# Designing a minibinder against DsrE

The target is the sulfur reduction protein DsrE from Secundilactobacillus folii.

Target sequence: MIHRKEVTKLKILFHIDDPAKWTHLQSNITNALAAQPSTAIVVVANGSGIQAYLTAEAKQFMANHQTVEFDSCRNSMKSHHITADQVAGTKIVPVGVLRIAELQSNGFAYIKL

Starting binder sequence: SLSPEAEAFEALLEDYEASVREIRAEGPKSHDKAWLRRLRRRLARYLPDSPRARRVARLIDEILS

This is the structural model for those sequences.
């Protein structure tokens, strides 16, 4: 009998820097949780990817996935003239790439779509 | 025992604790407080069975007091 992977308490960091990838991101989160519901997921949006949070579709998805953490890069918000209210519900972090590095240092697998 | 959703949330608690401590150390802004209030509400259902959830909730309560 083969044990389930004991190192598979998965921690996944999804990096999105292109809003066109949001639908694929939703599918990947949904599929990952369907396959392994205990998976820890953080999403970090930076660059133009910060715009992905602004649609009604994205806001509904985030409201329906409260076990997932969604992070917003403050510098990218400034560059795209996005206010804190427009990304309410996300964690605003000072520098998105440093957040990504920190998560990887803490054992999150890095996945960019 | 814990539902899969509870296990996913529990798996993030170490990161949440680090995030809350960082916010405390840097001084919370209004958007930090909004995020902390939301996290505090999510923690409520886990408090009976998770010592780490209780610790994180106490840190949040200290910041928001």
């Amino acid at each position: 009998m083969i044990h389930r992977k004991e190192v598979t308490k998965l921690k996944i960091l999804f990096h999105i820097d292109d809003p066109a990838k949001w639908t694929h991101l939703q599918s990947n989160i949904t599929n990952a949780l369907a396959a392994q519901p205990s998976t820890a997921i953080v999403v970090v949006a930076n660059g133009s990817g910060i715009q992905a949070y602004l649609t009604a579709e994205a806001k509904q998805f985030m409201a329906n996935h409260q076990t997932v953490e969604f992070d917003s890069c403050r510098n990218s918000m400034k560059s795209h003239h996005i206010t804190a209210d427009q990304v309410a519900g996300t964690k605003i972090v000072p520098v998105g790439v440093l957040r990504i590095a920190e998560l990887q240092s803490n054992g999150f697998a890095y996945i960019k779509l | 025992s814990l539902s899969p959703e509870a296990e996913a949330f529990e798996a993030l608690l170490e990161d949440y604790e680090a995030s809350v401590r960082e916010i405390r150390a840097e001084g919370p802004k209004s958007h930090d407080k909004a995020w902390l209030r939301r996290l505090r509400r999510r923690l409520a259902r886990y408090l009976p069975d998770s010592p780490r959830a209780r610790r994180v909730a106490r840190l949040i309560d200290e910041i928001l007091s």

All structures and effects on binding described here are computed predictions, not laboratory measurements.

## 1. Trp35 to Val

The likely effect of changing binder Trp35 to Val is that predicted binding gets far weaker. In the parent sequence, the best design so far, this helix 2 tryptophan hydrogen bonds to target Glu69 and packs against Glu69 and Lys91. With valine, the binder cannot be placed on the target with confidence. The small side chain has neither the indole's broad surface nor its hydrogen bond donor, which may explain the loss. Trp35 stays.

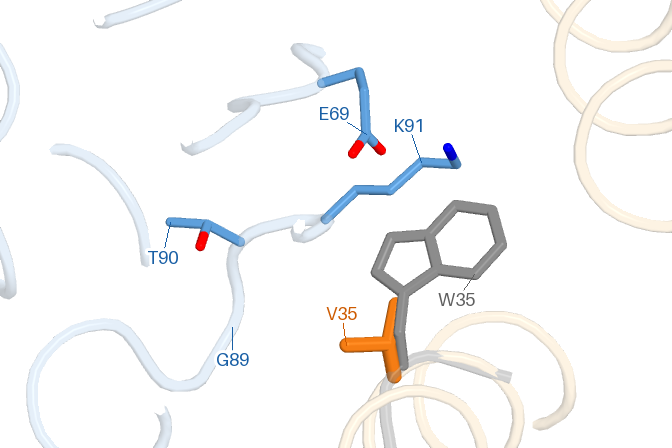
Trp35 to Val, overlaid on the parent's pose, with the old side chain gray, the new one orange, and target Glu69, Gly89, Thr90 and Lys91 blue. Dashes in these pictures mark polar contacts in a single prediction; the text counts only contacts that most of the models share.

## 2. Glu5 to Gln

Where the Glu5 to Gln substitution is made, the binder's predicted affinity is essentially preserved. Both residues rest against target Thr67 from helix 1. Glutamine has a similar shape without the charge, so the contact does not appear to need an acid. The parent sequence keeps Glu5.

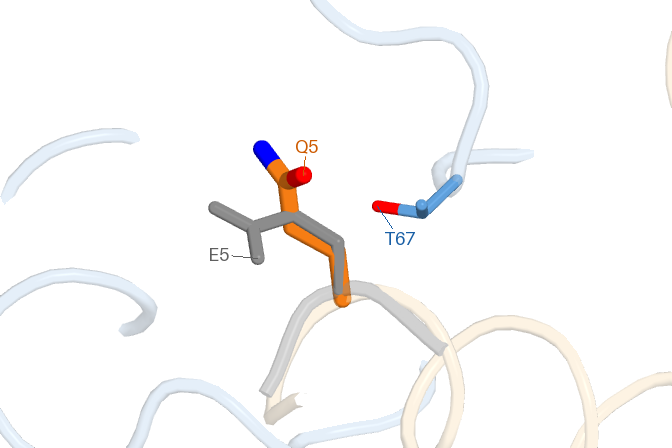
Glu5 to Gln beside target Thr67.

## 3. Trp35 to Arg

For binder Trp35 to Arg, the prediction is greatly reduced binding. Tryptophan's contacts with target Glu69 and Lys91 give way to a complex with no reliable arrangement. Arginine could in principle pair with that glutamate, but it also brings positive charge near the lysine, and its flexible chain is probably a poor substitute for a rigid ring. The substitution is dropped.

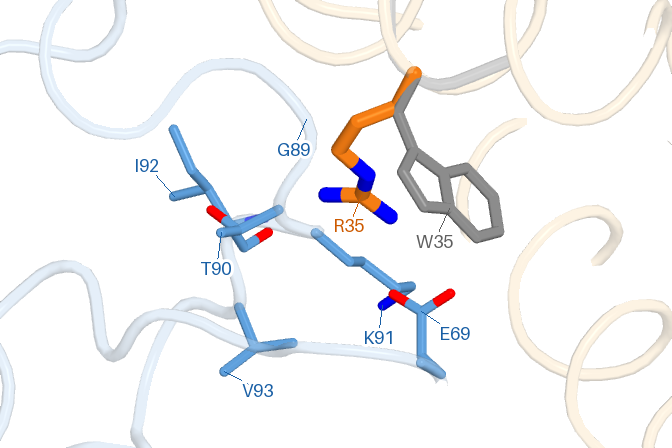
Trp35 to Arg, overlaid on the parent's pose, near target Glu69, Thr90, Lys91 and Ile92.

## 4. Arg38 to Glu

With Arg38 to Glu, the binder is predicted to bind far more weakly than the parent sequence. Arg38, in helix 2, lies against target Gly89, whereas the glutamate design has no dependable bound position. Glycine offers mainly backbone, and a carboxylate may be unwelcome near its carbonyl oxygen. The parent sequence is unchanged.

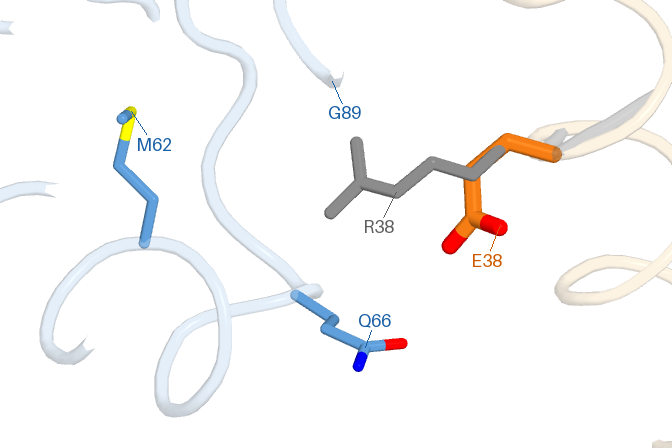
Arg38 to Glu, overlaid on the parent's pose, near target Met62, Gln66 and Gly89.

## 5. Glu22 to Gln

After binder Glu22 to Gln, modelled affinity remains about that of the parent sequence. Glu22, in helix 1, sits close to another negative charge, target Glu102, and the neutral glutamine only grazes that residue. Removing the like-charge pairing brings no clear gain, suggesting that it costs little here. Glu22 stays.

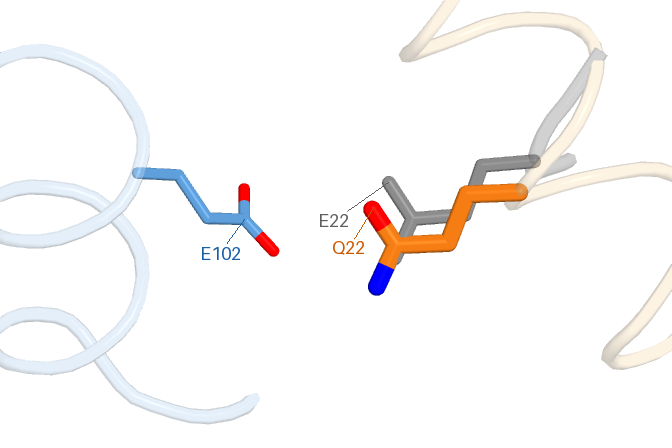
Glu22 to Gln beside target Glu102.

## 6. Leu12 to Ile

The expected effect of binder Leu12 to Ile is weaker binding. From helix 1, leucine packs against target Ala40 and Phe108, while isoleucine keeps Ala40 but loses Phe108. These isomers are both hydrophobic, so shape is the likely cause: isoleucine branches nearer the backbone and seems to reach the aromatic ring less well. Leu12 is kept.

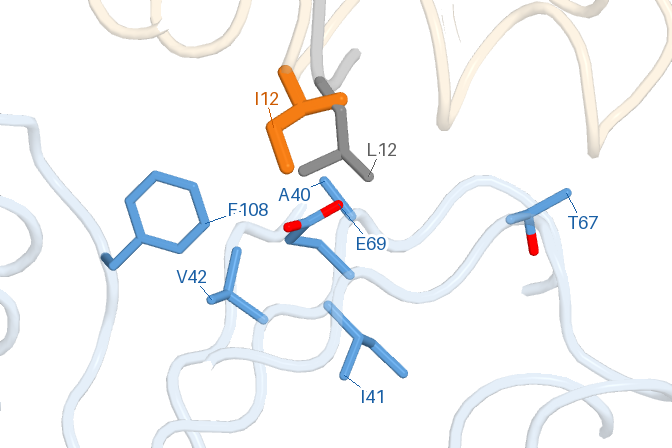
Leu12 to Ile among target Ala40, Ile41, Val42 and Phe108.

## 7. Ala8 to Leu

Where Ala8 is changed to Leu, the binder's predicted affinity falls sharply. Alanine in helix 1 fits against target Ser38, but with leucine the binder's placement becomes uncertain. The helix probably passes too close to the target here to accommodate a bulky side chain. The substitution is discarded.

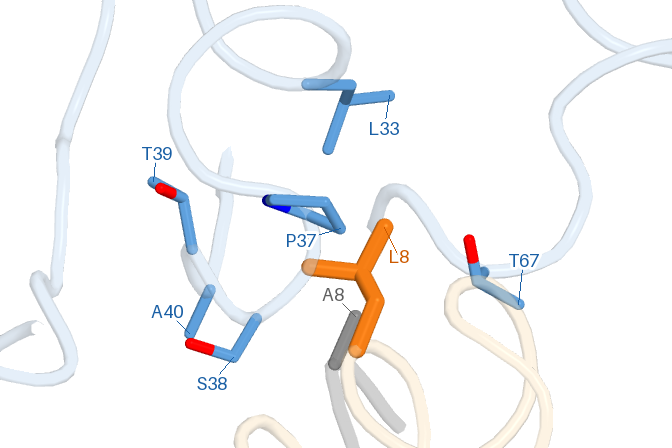
Ala8 to Leu near target Pro37, Ser38, Thr39 and Ala40.

## 8. Ser19 to Glu

Consider binder Ser19 to Glu, which is predicted to reduce binding severely. Ser19, in helix 1, sits against target Lys91. A salt bridge to that lysine looks plausible on paper, yet the glutamate design yields no trustworthy complex. There may be too little room for the longer side chain, whatever its charge. Ser19 stays.

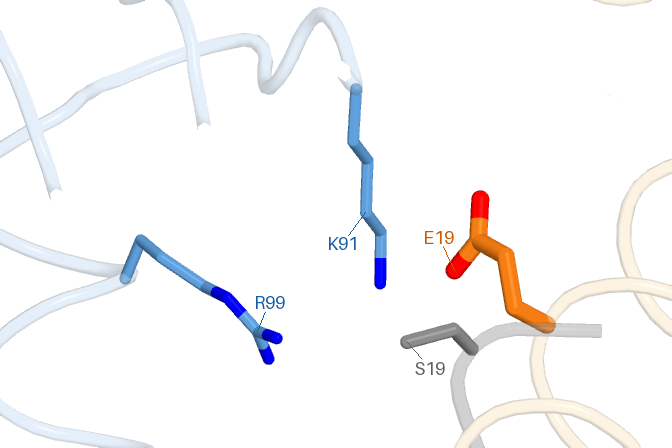
Ser19 to Glu near target Lys91 and Arg99.

## 9. Ala11 to Phe

The binder carrying Ala11 to Phe is computed to bind more weakly than the parent sequence. Ala11, in helix 1, only brushes target Ser38 and Ala40, while phenylalanine packs against target Lys9 and Ala40. The added packing does not explain the decline, but it shows that more contact need not mean a better design. Ala11 is retained.

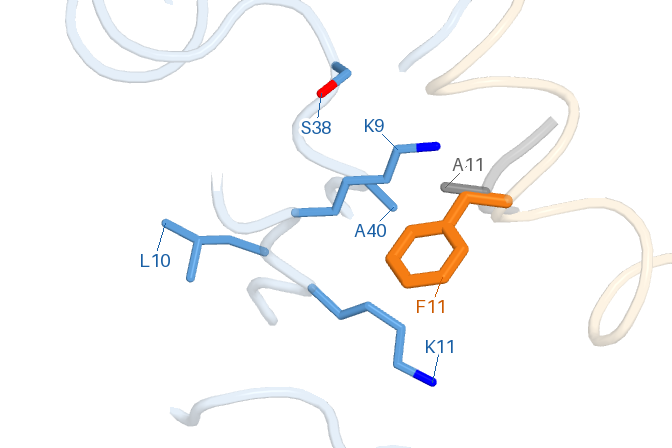
Ala11 to Phe near target Lys9, Lys11, Ser38 and Ala40.

## 10. Ser19 to Thr

With binder Ser19 to Thr, predicted affinity is diminished relative to the parent sequence. Threonine keeps the packing against target Lys91 and adds a hydrogen bond to it, but binder Trp35 loses its packing against target Glu69. The extra methyl group may nudge the interface, again suggesting limited room at position 19. The substitution is not carried forward.

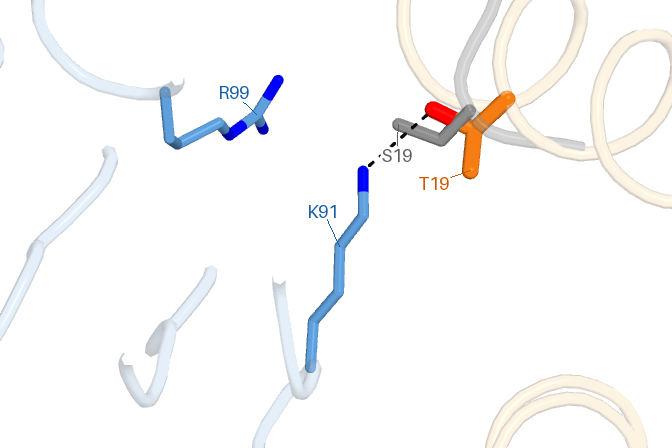
Ser19 to Thr near target Lys91 and Arg99.

## 11. Arg38 to His

The likely effect of binder Arg38 to His is that modelled binding gets stronger. Histidine lies against target Gly89 as arginine does, and binder Arg42, a turn along helix 2, gains a hydrogen bond to the backbone of target Val68. A compact, mostly neutral ring may let the helix settle better. Seen beside the glutamate result, this suggests that position 38 can do without positive charge but tolerates an acid poorly. His38 enters the parent sequence.

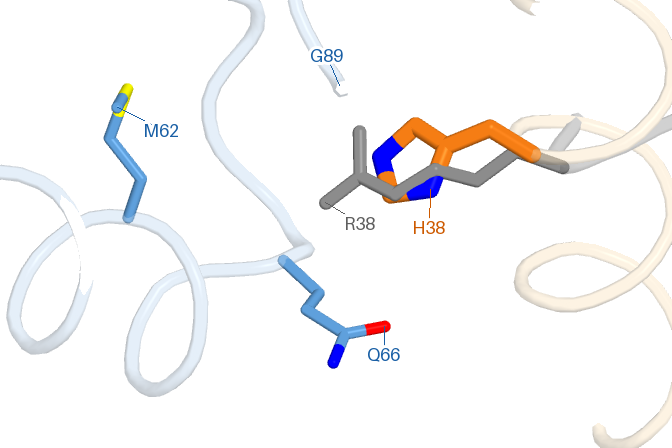
Arg38 to His near target Met62, Gln66 and Gly89.

## 12. Arg52 to Glu

Where Arg52 to Glu is introduced, the binder's predicted affinity climbs steeply. Neither residue at this helix 3 position makes lasting contact with the target. Elsewhere, binder Tyr46 now packs against target Gln66 and Thr67, while binder Arg42 loses its hydrogen bond to the target Val68 backbone.

The effect is presumably indirect. Reversing a charge may ease repulsion within this arginine-rich part of the binder and reposition helix 2, though the contacts do not establish that. Glu52 joins His38 in the parent sequence.

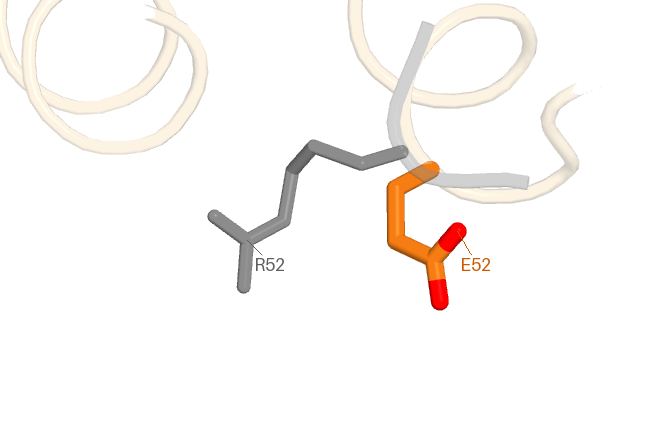
Arg52 to Glu, with no target residue close enough to be drawn.

## 13. Trp35 to Glu

For binder Trp35 to Glu, the prediction is reduced binding. Glutamate still packs against target Lys91 and forms a hydrogen bond to the backbone of target Ile92, but tryptophan's hydrogen bond and packing with target Glu69 disappear. Binder Asp15 gains a salt bridge to target Lys91 and binder His31 a hydrogen bond to target Arg74, while binder Leu12 loses its packing against target Ala40. The new polar contacts apparently cannot make up for what the indole provides. Trp35 stays.

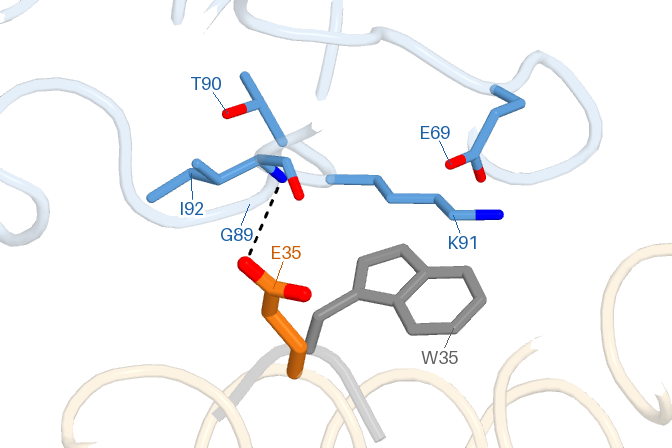
Trp35 to Glu near target Glu69, Thr90, Lys91 and Ile92.

## 14. Ala8 to Ser

With Ala8 to Ser, the binder is predicted to bind more strongly than the parent sequence. In the current parent, alanine only skims target Leu33, Thr67 and the stretch from Pro37 to Ala40. Serine packs against target Ser38 and hydrogen bonds to the backbone of target Thr39. Unlike leucine, it seems small enough to fit, and its hydroxyl suits the polar backbone of a loop. Ser8 is carried forward.

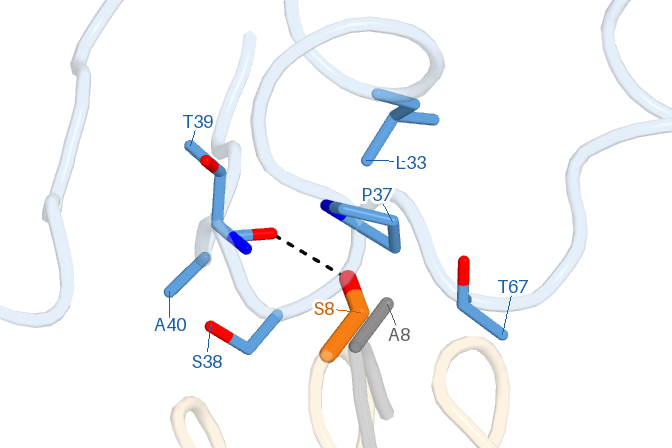
Ala8 to Ser near target Pro37, Ser38, Thr39 and Ala40.

## 15. Phe9 to Leu

After binder Phe9 to Leu, computed affinity is far below that of the parent sequence. Phe9, in helix 1, packs against target Thr67, whereas leucine makes only glancing contact with target Ser38, Thr39 and Ala40. Binder Pro4 and Glu5 lose their packing against target Pro37 and Thr67, respectively, and binder Ser8 loses its hydrogen bond to target Thr39.

New contacts do not compensate: binder Ala11 meets target Lys11, and binder His38 and Arg42 hydrogen bond to the target backbone at Gly89 and Val68. The aromatic ring probably holds the start of helix 1 in register. Phe9 is kept.

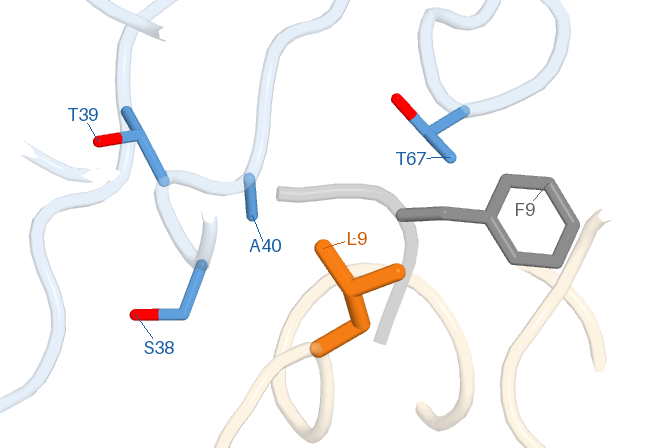
Phe9 to Leu, with the parent binder overlaid on the new pose, near target Ser38, Thr39, Ala40 and Thr67.

## 16. Ser19 to Leu

The expected effect of binder Ser19 to Leu is much weaker binding. Serine fits against target Lys91, but the leucine design has no convincing docked position. Charged, polar and hydrophobic replacements all fare worse here, with the smallest, threonine, costing least, which points to size as the constraint. Ser19 remains.

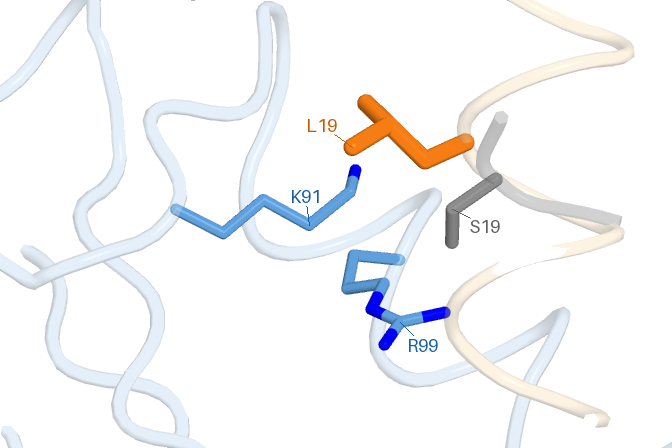
Ser19 to Leu, overlaid on the parent's pose, near target Lys91 and Arg99.

## 17. Arg54 to Glu

Where Arg54 to Glu is made, the binder's predicted affinity is roughly unchanged. Neither residue contacts the target consistently from helix 3. The benefit of the same substitution at position 52 therefore seems to depend on location more than on net charge. The parent sequence keeps Arg54.

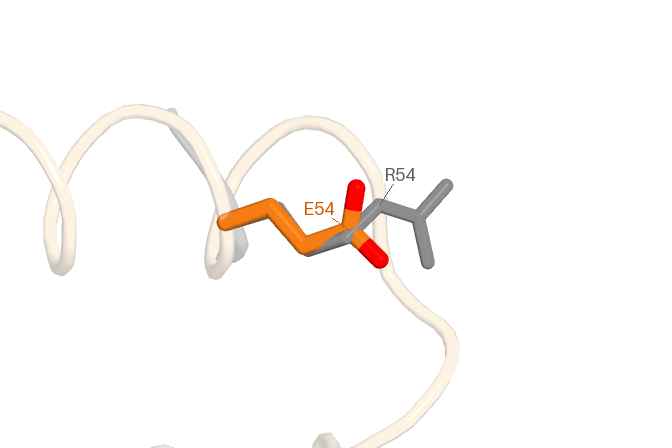
Arg54 to Glu, with no target residue near enough to be shown.

## The resulting binder

The best design overall is design 14, which combines Ala8 to Ser, Arg38 to His and Arg52 to Glu. It is predicted to bind far better than the starting binder, and its interface is modelled with confidence.

Final binder sequence: SLSPEAESFEALLEDYEASVREIRAEGPKSHDKAWLRHLRRRLARYLPDSPEARRVARLIDEILS

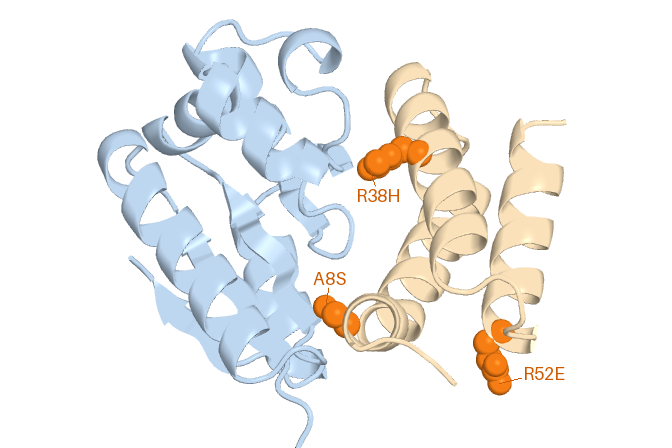
The final complex, with the target pale blue, the binder pale orange, and the substituted side chains Ser8, His38 and Glu52 as orange spheres.

## What this target wants from a binder

On binder helix 1, the predictions favor a small hydrogen-bonding serine at position 8 against target Ser38 and Thr39, aromatic Phe9 against target Thr67, and Leu12 reaching target Ala40 and Phe108. Position 19 does best as a small serine beside target Lys91.

On helix 2, they favor the large indole of Trp35, which hydrogen bonds to target Glu69 and covers Thr90 and Lys91, and a compact histidine at position 38 against target Gly89. Away from the interface, they favor glutamate at binder position 52.

The final interface also includes salt bridges from binder Asp15 to target Arg99 and from binder Arg42 to target Glu69, a hydrogen bond from binder Tyr16 to that same glutamate, and packing of binder Tyr46 against target Gln66 and Thr67. These positions are never substituted, so their individual importance is untested.

The predictions argue against enlarging binder position 19, adding bulky groups at 8 or 11, placing an acid at 38, or replacing Trp35. Even the conservative Phe9 to Leu and Leu12 to Ile are costly, while the charge changes at 5, 22 and 54 make little difference.